# Side-chain requirements for a minibinder against 2-aminomuconate deaminase

The chosen site on 2-aminomuconate deaminase poses a problem of mixed chemistry. A short helical stretch exposes aromatic and aliphatic groups, while the neighbouring loops present carboxylates, a lysine and backbone polar groups among their own nonpolar side chains. A binder must cover the nonpolar surface without stranding polar atoms that would otherwise bond to water. Nothing described here has been made or assayed: all structures and binding effects are computed.

The target sequence is: MNPHAMHSPTRSFSGSPWESIFGYCRAIRIGNQIEVSGTTAVDEEGQLVGEGDVYAQSRYIIQKAQKALQALGADLPQVVRTRTYVTDIGRWQEVARAHGEAFGQNPPAATMVEVAKLIAPQLLVEMEFTAVLPHE

The starting binder, with 73 residues in three helices, is: GFTPRQLRQLGNEYAINQNADAANGGRETPEVRERPRAMREFMRALMAQMPPAMARQLRREMRRAVREYRRRQ

In silico complex, binder last:
């Protein structure tokens, strides 16, 4: 391995048109660290998943992030940090249920805050993830 | 450029954003109208940078997706 290429980033893309429009990737890996972009409950066809349902949106978001992690050689157990942005903090328990189901065996550092708006009113939750691979 | 699949995705996500007008019972306030207006302006600018045939296809997808979304409401 060329030492100068040892920490070159590897990016995954979902094929969403927004990736080229706004200049972002699904996830990026540099060495043993992976960052997953803010993720909402919109599927590969651009359809909303879990309308009105914070738990369903949260669960789908984590599944979508898991696929992005797997494309870069990681999985949910390697997630060390989550940040969750919600439009109604009063529904925090629904987020916590989905998060606990996914991360309970390997709990990351976590933050949840209320924001005034997400990009569309039907999007109730957005989440971003950091993963760190243990070696190499 | 964008593939036909990507244009459908854009149309579908546009429709999600445009539903904000209906969420306020048809009443228009600056906060309720800001997101849909900003997205419409953005899509207009995006289409202006596309080949005309592609822009027409995107407009059809946007109109189709809005009709489909509203029908489910």
């Amino acid at each position: 391995m060329n030492p100068h290429a040892m920490h070159s980033p590897t990016r995954s893309f979902s094929g969403s048109p927004w990736e080229s429009i706004f200049g972002y990737c699904r996830a990026i890996r540099i060495g043993n660290q992976i960052e997953v972009s803010g993720t909402t409950a919109v599927d590969e066809e651009g359809q909303l998943v879990g309308e009105g349902d914070v738990y369903a949106q949260s669960r789908y978001i984590i599944q979508k992030a898991q696929k992005a992690l797997q494309a870069l050689g990681a999985d949910l157990p390697q997630v060390v940090r989550t940040r969750t942005y919600v439009t109604d903090i009063g529904r925090w328990q629904e987020v916590a249920r989905a998060h606990g189901e996914a991360f309970g065996q390997n709990p990351p550092a976590a933050t949840m805050v209320e924001v005034a708006k997400l990009i569309a009113p039907q999007l109730l939750v957005e989440m971003e993830f950091t993963a760190v691979l243990p070696h190499e | 450029g964008f593939t036909p699949r990507q244009l459908r995705q854009l149309g579908n996500e546009y429709a999600i954003n445009q539903n904000a007008d209906a969420a306020n019972g048809g009443r228009e306030t600056p906060e309720v109208r800001e997101r849909p207006r900003a997205m419409r302006e953005f899509m207009r600018a995006l289409m202006a940078q596309m080949p005309p045939a592609m822009a027409r296809q995107l407009r059809r997808e946007m109109r189709r997706a809005v009709r489909e979304y509203r029908r489910r409401q």

Its first helix runs across target P17 and W18 and reaches the loops around E45 and Q122. The second approaches target I21 and K117, and the third touches the site through binder Y69. Each mutant applies several swaps to the running best, initially this design, so no outcome can be assigned to one swap alone.

## 1. R5S, E13D, I16R

This mutant is predicted to bind worse than the start. Binder D13 keeps the hydrogen bond to target W18, but the shorter acid no longer packs against V42 or G46. Binder R16 gains contact with target V42 and the G46 backbone while leaving L48, and binder S5 loses a marginal contact. Poorer coverage of nonpolar surface may explain the decline.

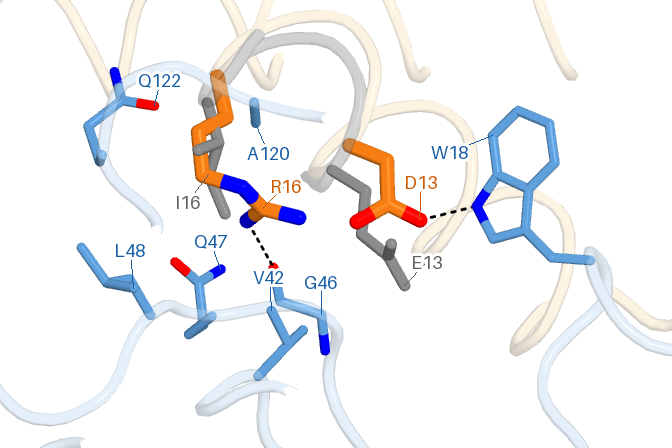
Binder swaps I16R and E13D near target W18, V42 and L48, with old side chains gray, new ones orange and target residues blue. Throughout, dashed lines are the polar contacts of just the one model drawn; the discussion ignores those that don't recur across predictions.

## 2. F2D, Q9L, L10I, N17W

Predicted binding is worse than for the start. Aspartate at binder position 2 abandons target P17 and I21, nonpolar partners suited to the original ring. Binder L9 and W17 lose hydrogen bonds to the target backbone at E44 and I119, respectively, although W17 reaches target W18. Binder I10 keeps the leucine's partners.

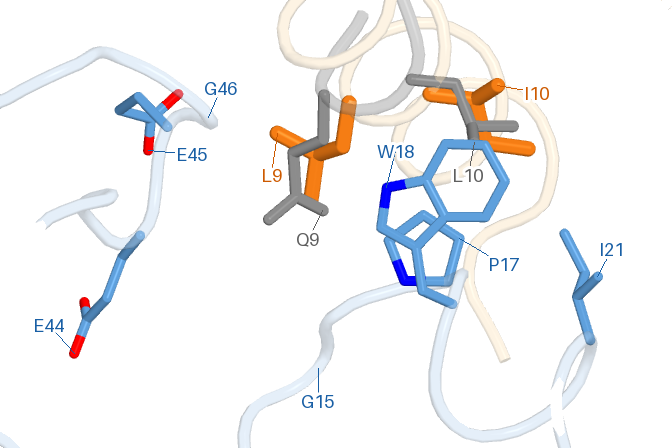
Q9L and L10I beside target P17, W18, E44 and E45.

## 3. E13F, I16M, N17V

These swaps are predicted to bind better, and all are carried into a new running best. Binder F13 gives up the glutamate's hydrogen bond and lays a ring against target W18 and V42. Binder M16 keeps target L48 and reaches L123, whereas V17 loses the bond to the I119 backbone. Nonpolar packing appears to outweigh the lost hydrogen bonds, perhaps because burying a ring costs less than burying a carboxylate.

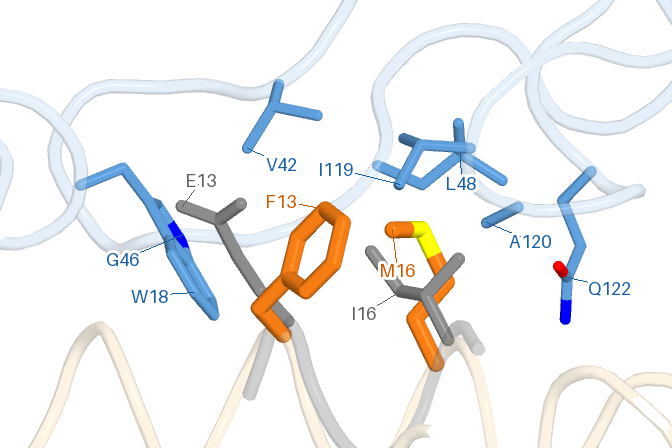
I16M and E13F among target W18, V42, L48 and Q122.

## 4. M16R, E34Y, R72V

Here the prediction is for far worse binding, with no reliable placement on the target. The swaps remove the methionine that covers target L48, binder E34's salt bridge to target K117, and binder R72's hydrogen bond to target Q47. What the replacements touch is unknown, so any explanation is tentative.

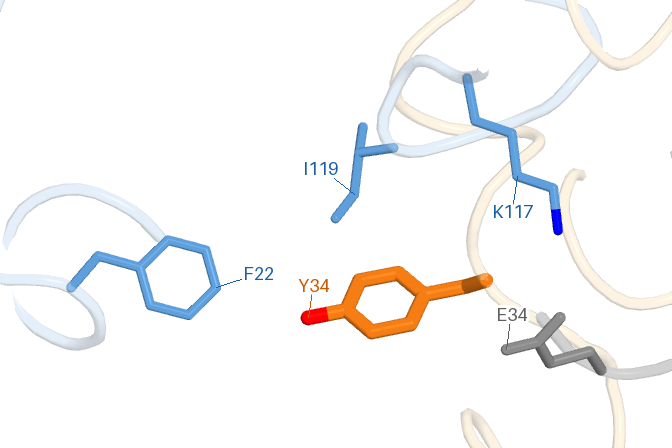
E34Y near target F22, K117 and I119, with the mutant laid onto the earlier design's pose.

## 5. F13A, M16N, L46I

The mutant is expected to bind far worse. Binder A13 still touches target W18 but cannot reach V42. Binder N16 bonds to the target G46 backbone and stays against L48, but loses L123. Binder position 46 only grazes target I21 before and after. Shrinking the nonpolar side chains at the centre of the interface is the likeliest cause.

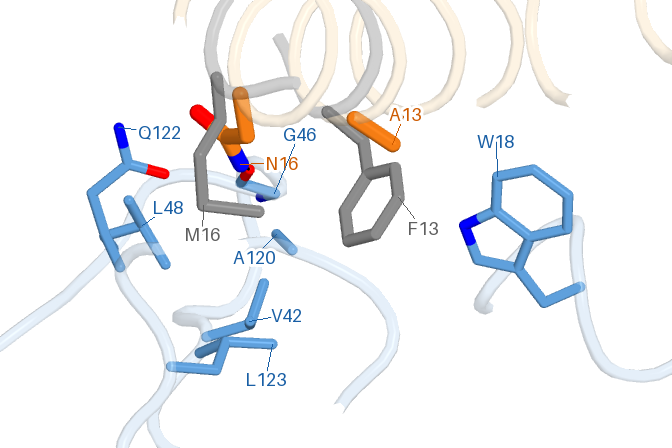
M16N and F13A near target W18, V42, G46 and L48.

## 6. N24R, E34I, F42A

Modelled binding is far worse. Binder A42 loses the phenylalanine's packing against target W18 and I21, probably leaving those hydrophobic groups poorly covered. Binder I34 exchanges a salt bridge with target K117 for packing on K117 and P121, and binder position 24 has no lasting contact in either form.

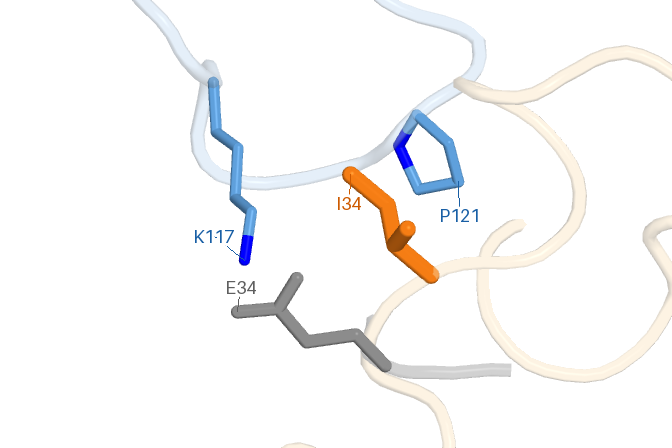
E34I beside target K117 and P121, with the old binder laid onto the new pose.

## 7. D21A, V32I, M54Q, R64K

This combination is predicted to bind better and becomes the running best. Of the new side chains, only binder I32 contacts the target, resting on the P121 ring. Binder R35 also gains a hydrogen bond to the target I119 backbone. The helix may sit more favorably against this loop, although the contacts reveal no role for the other swaps. Binder E34's salt bridge and R72's hydrogen bond disappear, suggesting that neither is essential.

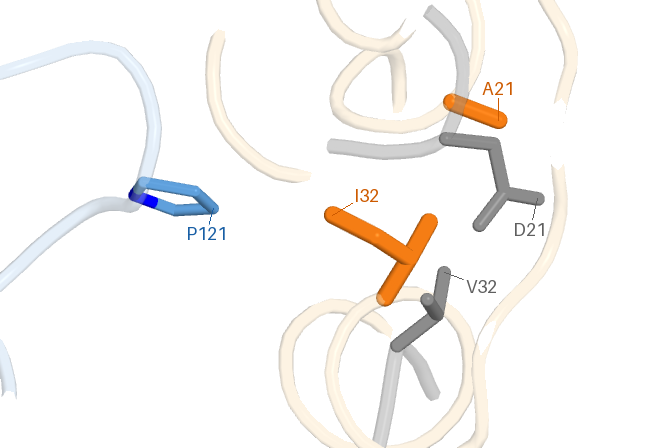
V32I and D21A, with target P121.

## 8. R8S, F13W, M16L, F42Y

The calculation points to worse binding. Binder S8 cannot keep the arginine's salt bridge to target E45, and binder Y42 holds target W18 but loses I21 and F22. Binder L16 retains the methionine's partners, while W13 extends to target I119 and L123. The larger ring's extra reach apparently does not offset the losses.

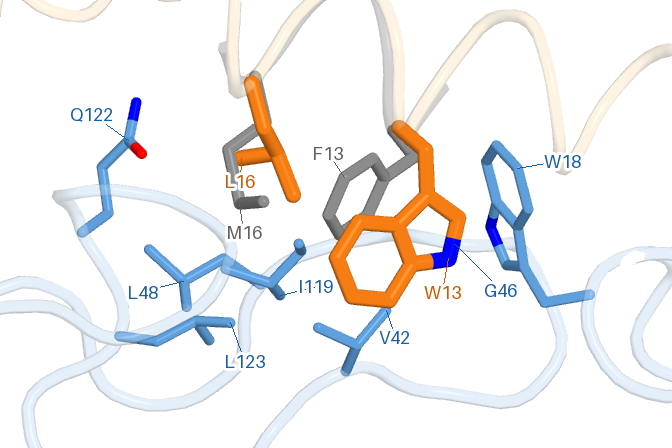
F13W and M16L among target W18, V42, L48, I119 and L123.

## 9. F2L, M16E, R35K, L46F

Far worse binding is predicted. Binder L2 merely brushes the target, losing I21. Binder E16 bonds to the target L48 backbone but brings a charge against that leucine, which may be costly to desolvate. Binder K35 preserves the bonds to the target L118 and I119 backbone while losing A120, and binder F46 stays on target I21.

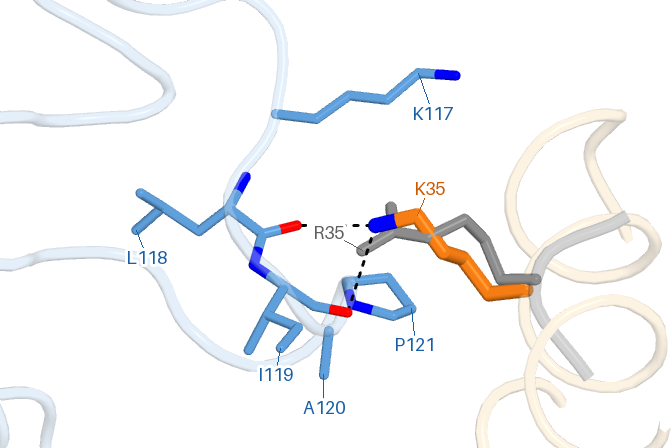
R35K along the target loop from K117 to P121.

## 10. Q6V, L10I, E31W

These changes are expected to bind far worse. Binder V6 still packs on target P17 but has no amide to bond with the G15 backbone, and binder F2 slips off P17. Binder I10 keeps its partners, and W31 spreads over target K117, A120 and P121. The new packing may count for less than the loosened start of the first helix.

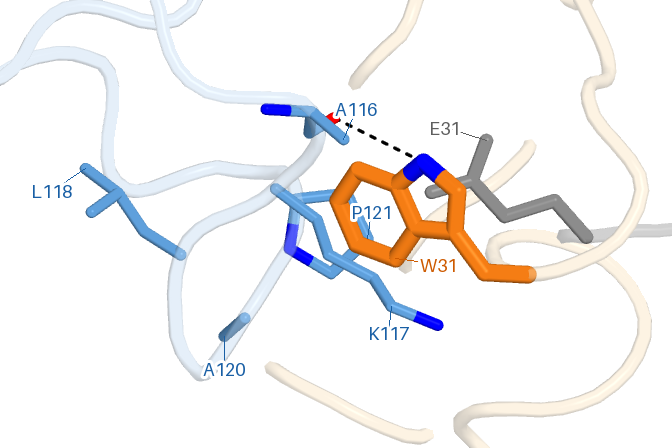
E31W beside target K117, A120 and P121.

## 11. N12L, V17I, L46I

The mutant is computed to bind worse. Binder L12 still lies against target G46 and Q47 but cannot make the asparagine's hydrogen bond to the E45 backbone, and binder R8 loses its salt bridge to E45. Binder I17 settles onto target A120 as binder I46 draws back from target I21. A weaker polar grip on the acidic loop is a plausible cause.

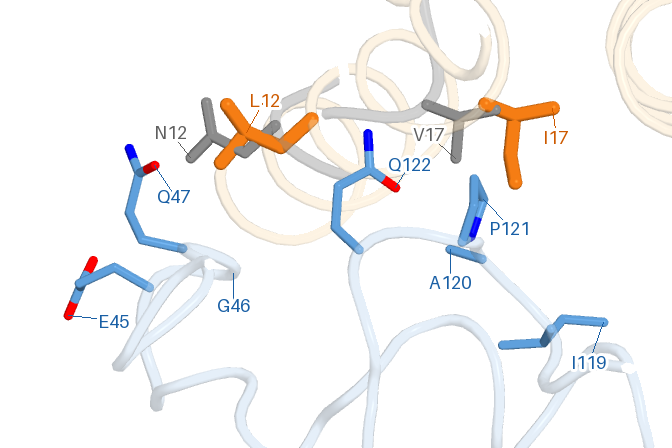
N12L and V17I near target E45, G46, Q47 and A120.

## 12. Q6R, L10F, F13Y, Y69W

Predicted binding is far worse, and the model cannot place this mutant with confidence. Previously, binder Q6 bonds to the target G15 backbone, L10 and F13 pack against target W18, and Y69 is marginal. Enlarging them all could crowd the interface, but no dependable contacts are available to confirm this.

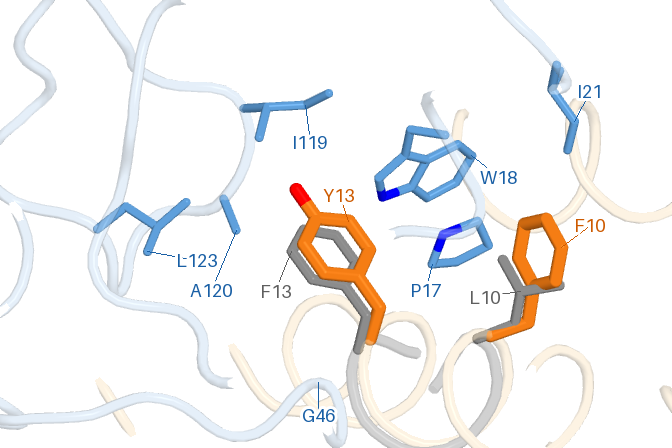
F13Y and L10F near target P17, W18 and I21.

## 13. R5L, A23I, E31S, L46Y

This set is predicted to bind far worse. In the running best, binder R5 forms salt bridges with target E44 and E45 and bonds to the E44 backbone. Leucine only packs against E45, and binder R8's salt bridge also disappears, so lost charge pairing probably contributes. Binder I23 adds target P121, binder S31 retreats from target K117, and binder Y46 remains on target I21.

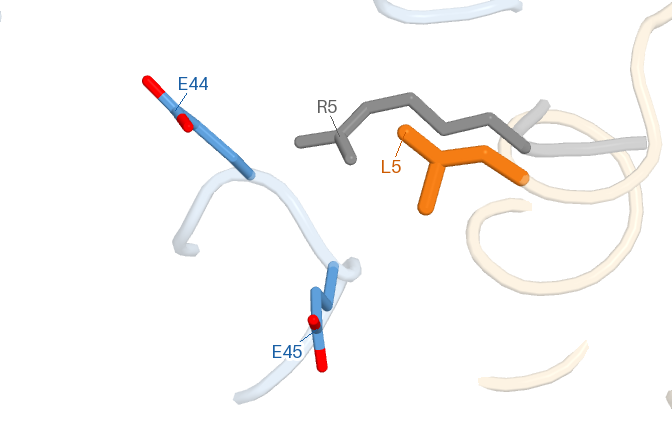
R5L beside target E44 and E45.

## 14. R5K, L10M, F13W, Y69F

Worse binding is expected for this mutant. Binder K5 keeps the positive charge yet only packs on target E44, suggesting that arginine's longer, forked end matters. Binder M10 adds target I21 and binder W13 adds I119 and L123, but binder R35 loses its bond to the I119 backbone. Binder F69 remains peripheral.

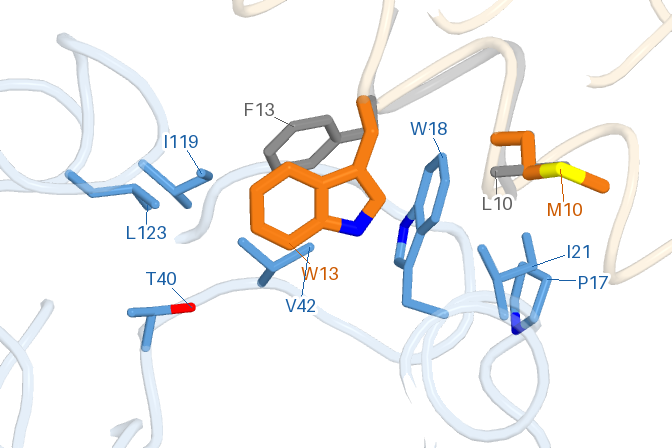
F13W and L10M near target P17, W18, I21, I119 and L123.

## 15. E31D, P36R, Q49S

The prediction is for better binding, and this mutant takes over as the running best. Binder D31 forms a salt bridge with target K117, where the longer glutamate only packs. The shorter side chain presumably positions its carboxylate better. Binder R36 and S49 make no persistent target contact, although replacing proline may steady the second helix.

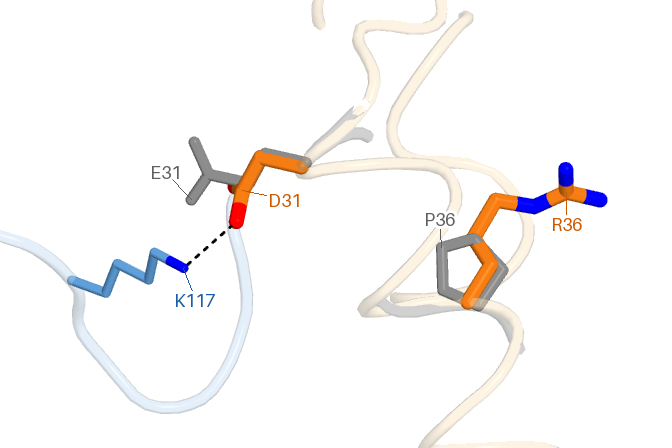
E31D and P36R, with target K117.

## 16. F2A, R8E, F42M

The modelled mutant binds far worse. Binder A2 leaves target P17 and I21, and binder M42 keeps W18 but also leaves I21, so the target isoleucine loses its aromatic cover. Binder E8 replaces the salt bridge to target E45 with a like charge. Both packing and electrostatics probably suffer.

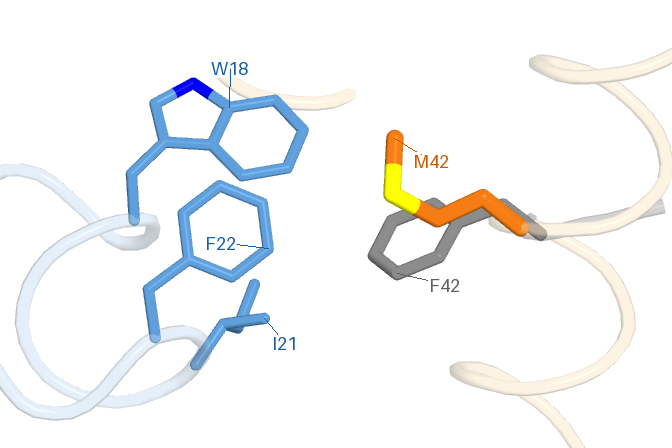
F42M beside target W18, I21 and F22.

## 17. Q6E, R8K, N12D, M16L

Binding is predicted to be far worse. Binder E6 and D12 lose hydrogen bonds to the target backbone at G15 and E45, respectively, although D12 bonds to Q47. Unlike amides, carboxylates cannot donate to backbone carbonyls, and the acidic loop may repel them. Binder K8 loses the salt bridge to target E45, while binder L16 keeps its partners and adds target A120.

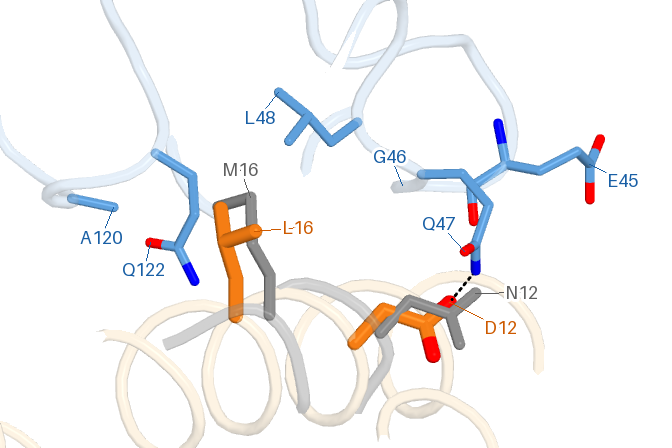
M16L and N12D near target E45, Q47, L48 and Q122.

## 18. Q6K, L10F, M16R, A20F

The expected result is far worse binding, with no trustworthy model of the complex. The swaps remove binder Q6's amide, enlarge the side chains facing target W18 and P121, and introduce a charge opposite target L48. Crowding and charge burial are possible explanations, but neither can be checked.

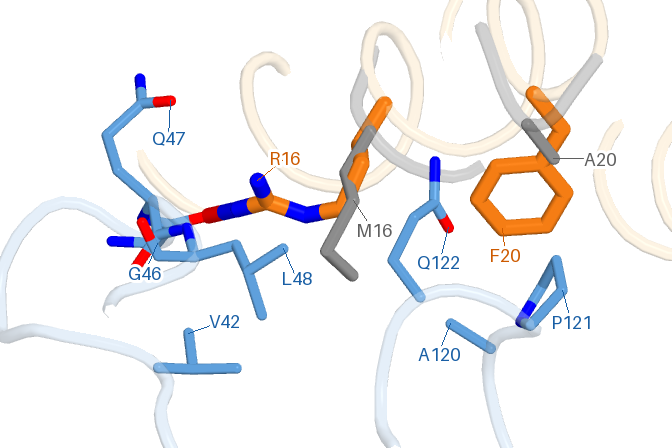
M16R and A20F near target L48, A120, P121 and Q122.

## The resulting design and the demands of the site

The best design overall is mutant 15, which also carries the swaps of mutants 3 and 7. It has a confidently modelled interface and is predicted to bind far better than the start.

Its sequence is: GFTPRQLRQLGNFYAMVQNAAAANGGRETPDIRERRRAMREFMRALMASMPPAQARQLRREMRKAVREYRRRQ

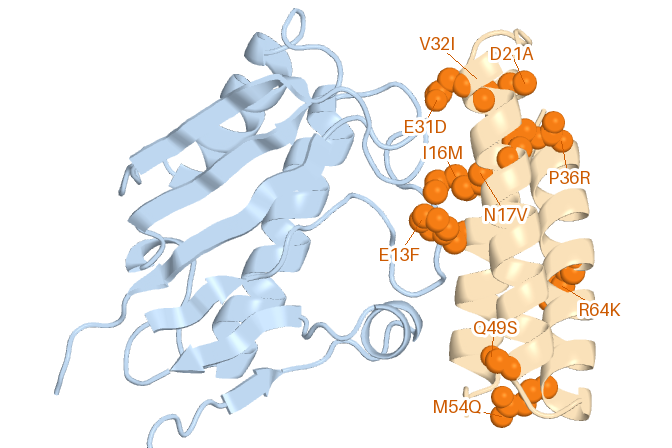
The final complex, with the target pale blue, the binder pale orange and side chains that differ from the start as orange spheres.

Although the swaps are never tested singly, the predictions favor a consistent arrangement. The target's P17, W18 and I21 call for nonpolar cover from phenylalanines at binder positions 2, 13 and 42 and leucines at 10 and 46. Binder M16 suits target L48, and binder A20 sits against target P121.

Around this core, the predictions favor arginines at binder positions 5 and 8 for target E44 and E45, with the neutral amides of binder Q6 and N12 bonding to the target backbone. At the other loop, they favor binder D31 opposite target K117 and binder R35 along the L118 and I119 backbone.

Modelled binding argues against shrinking the phenylalanines, enlarging the residues at binder positions 10 and 13, putting charged or polar groups at 16, or bringing acids near target E44 and E45. Even lysine appears a poor substitute for the interface arginines.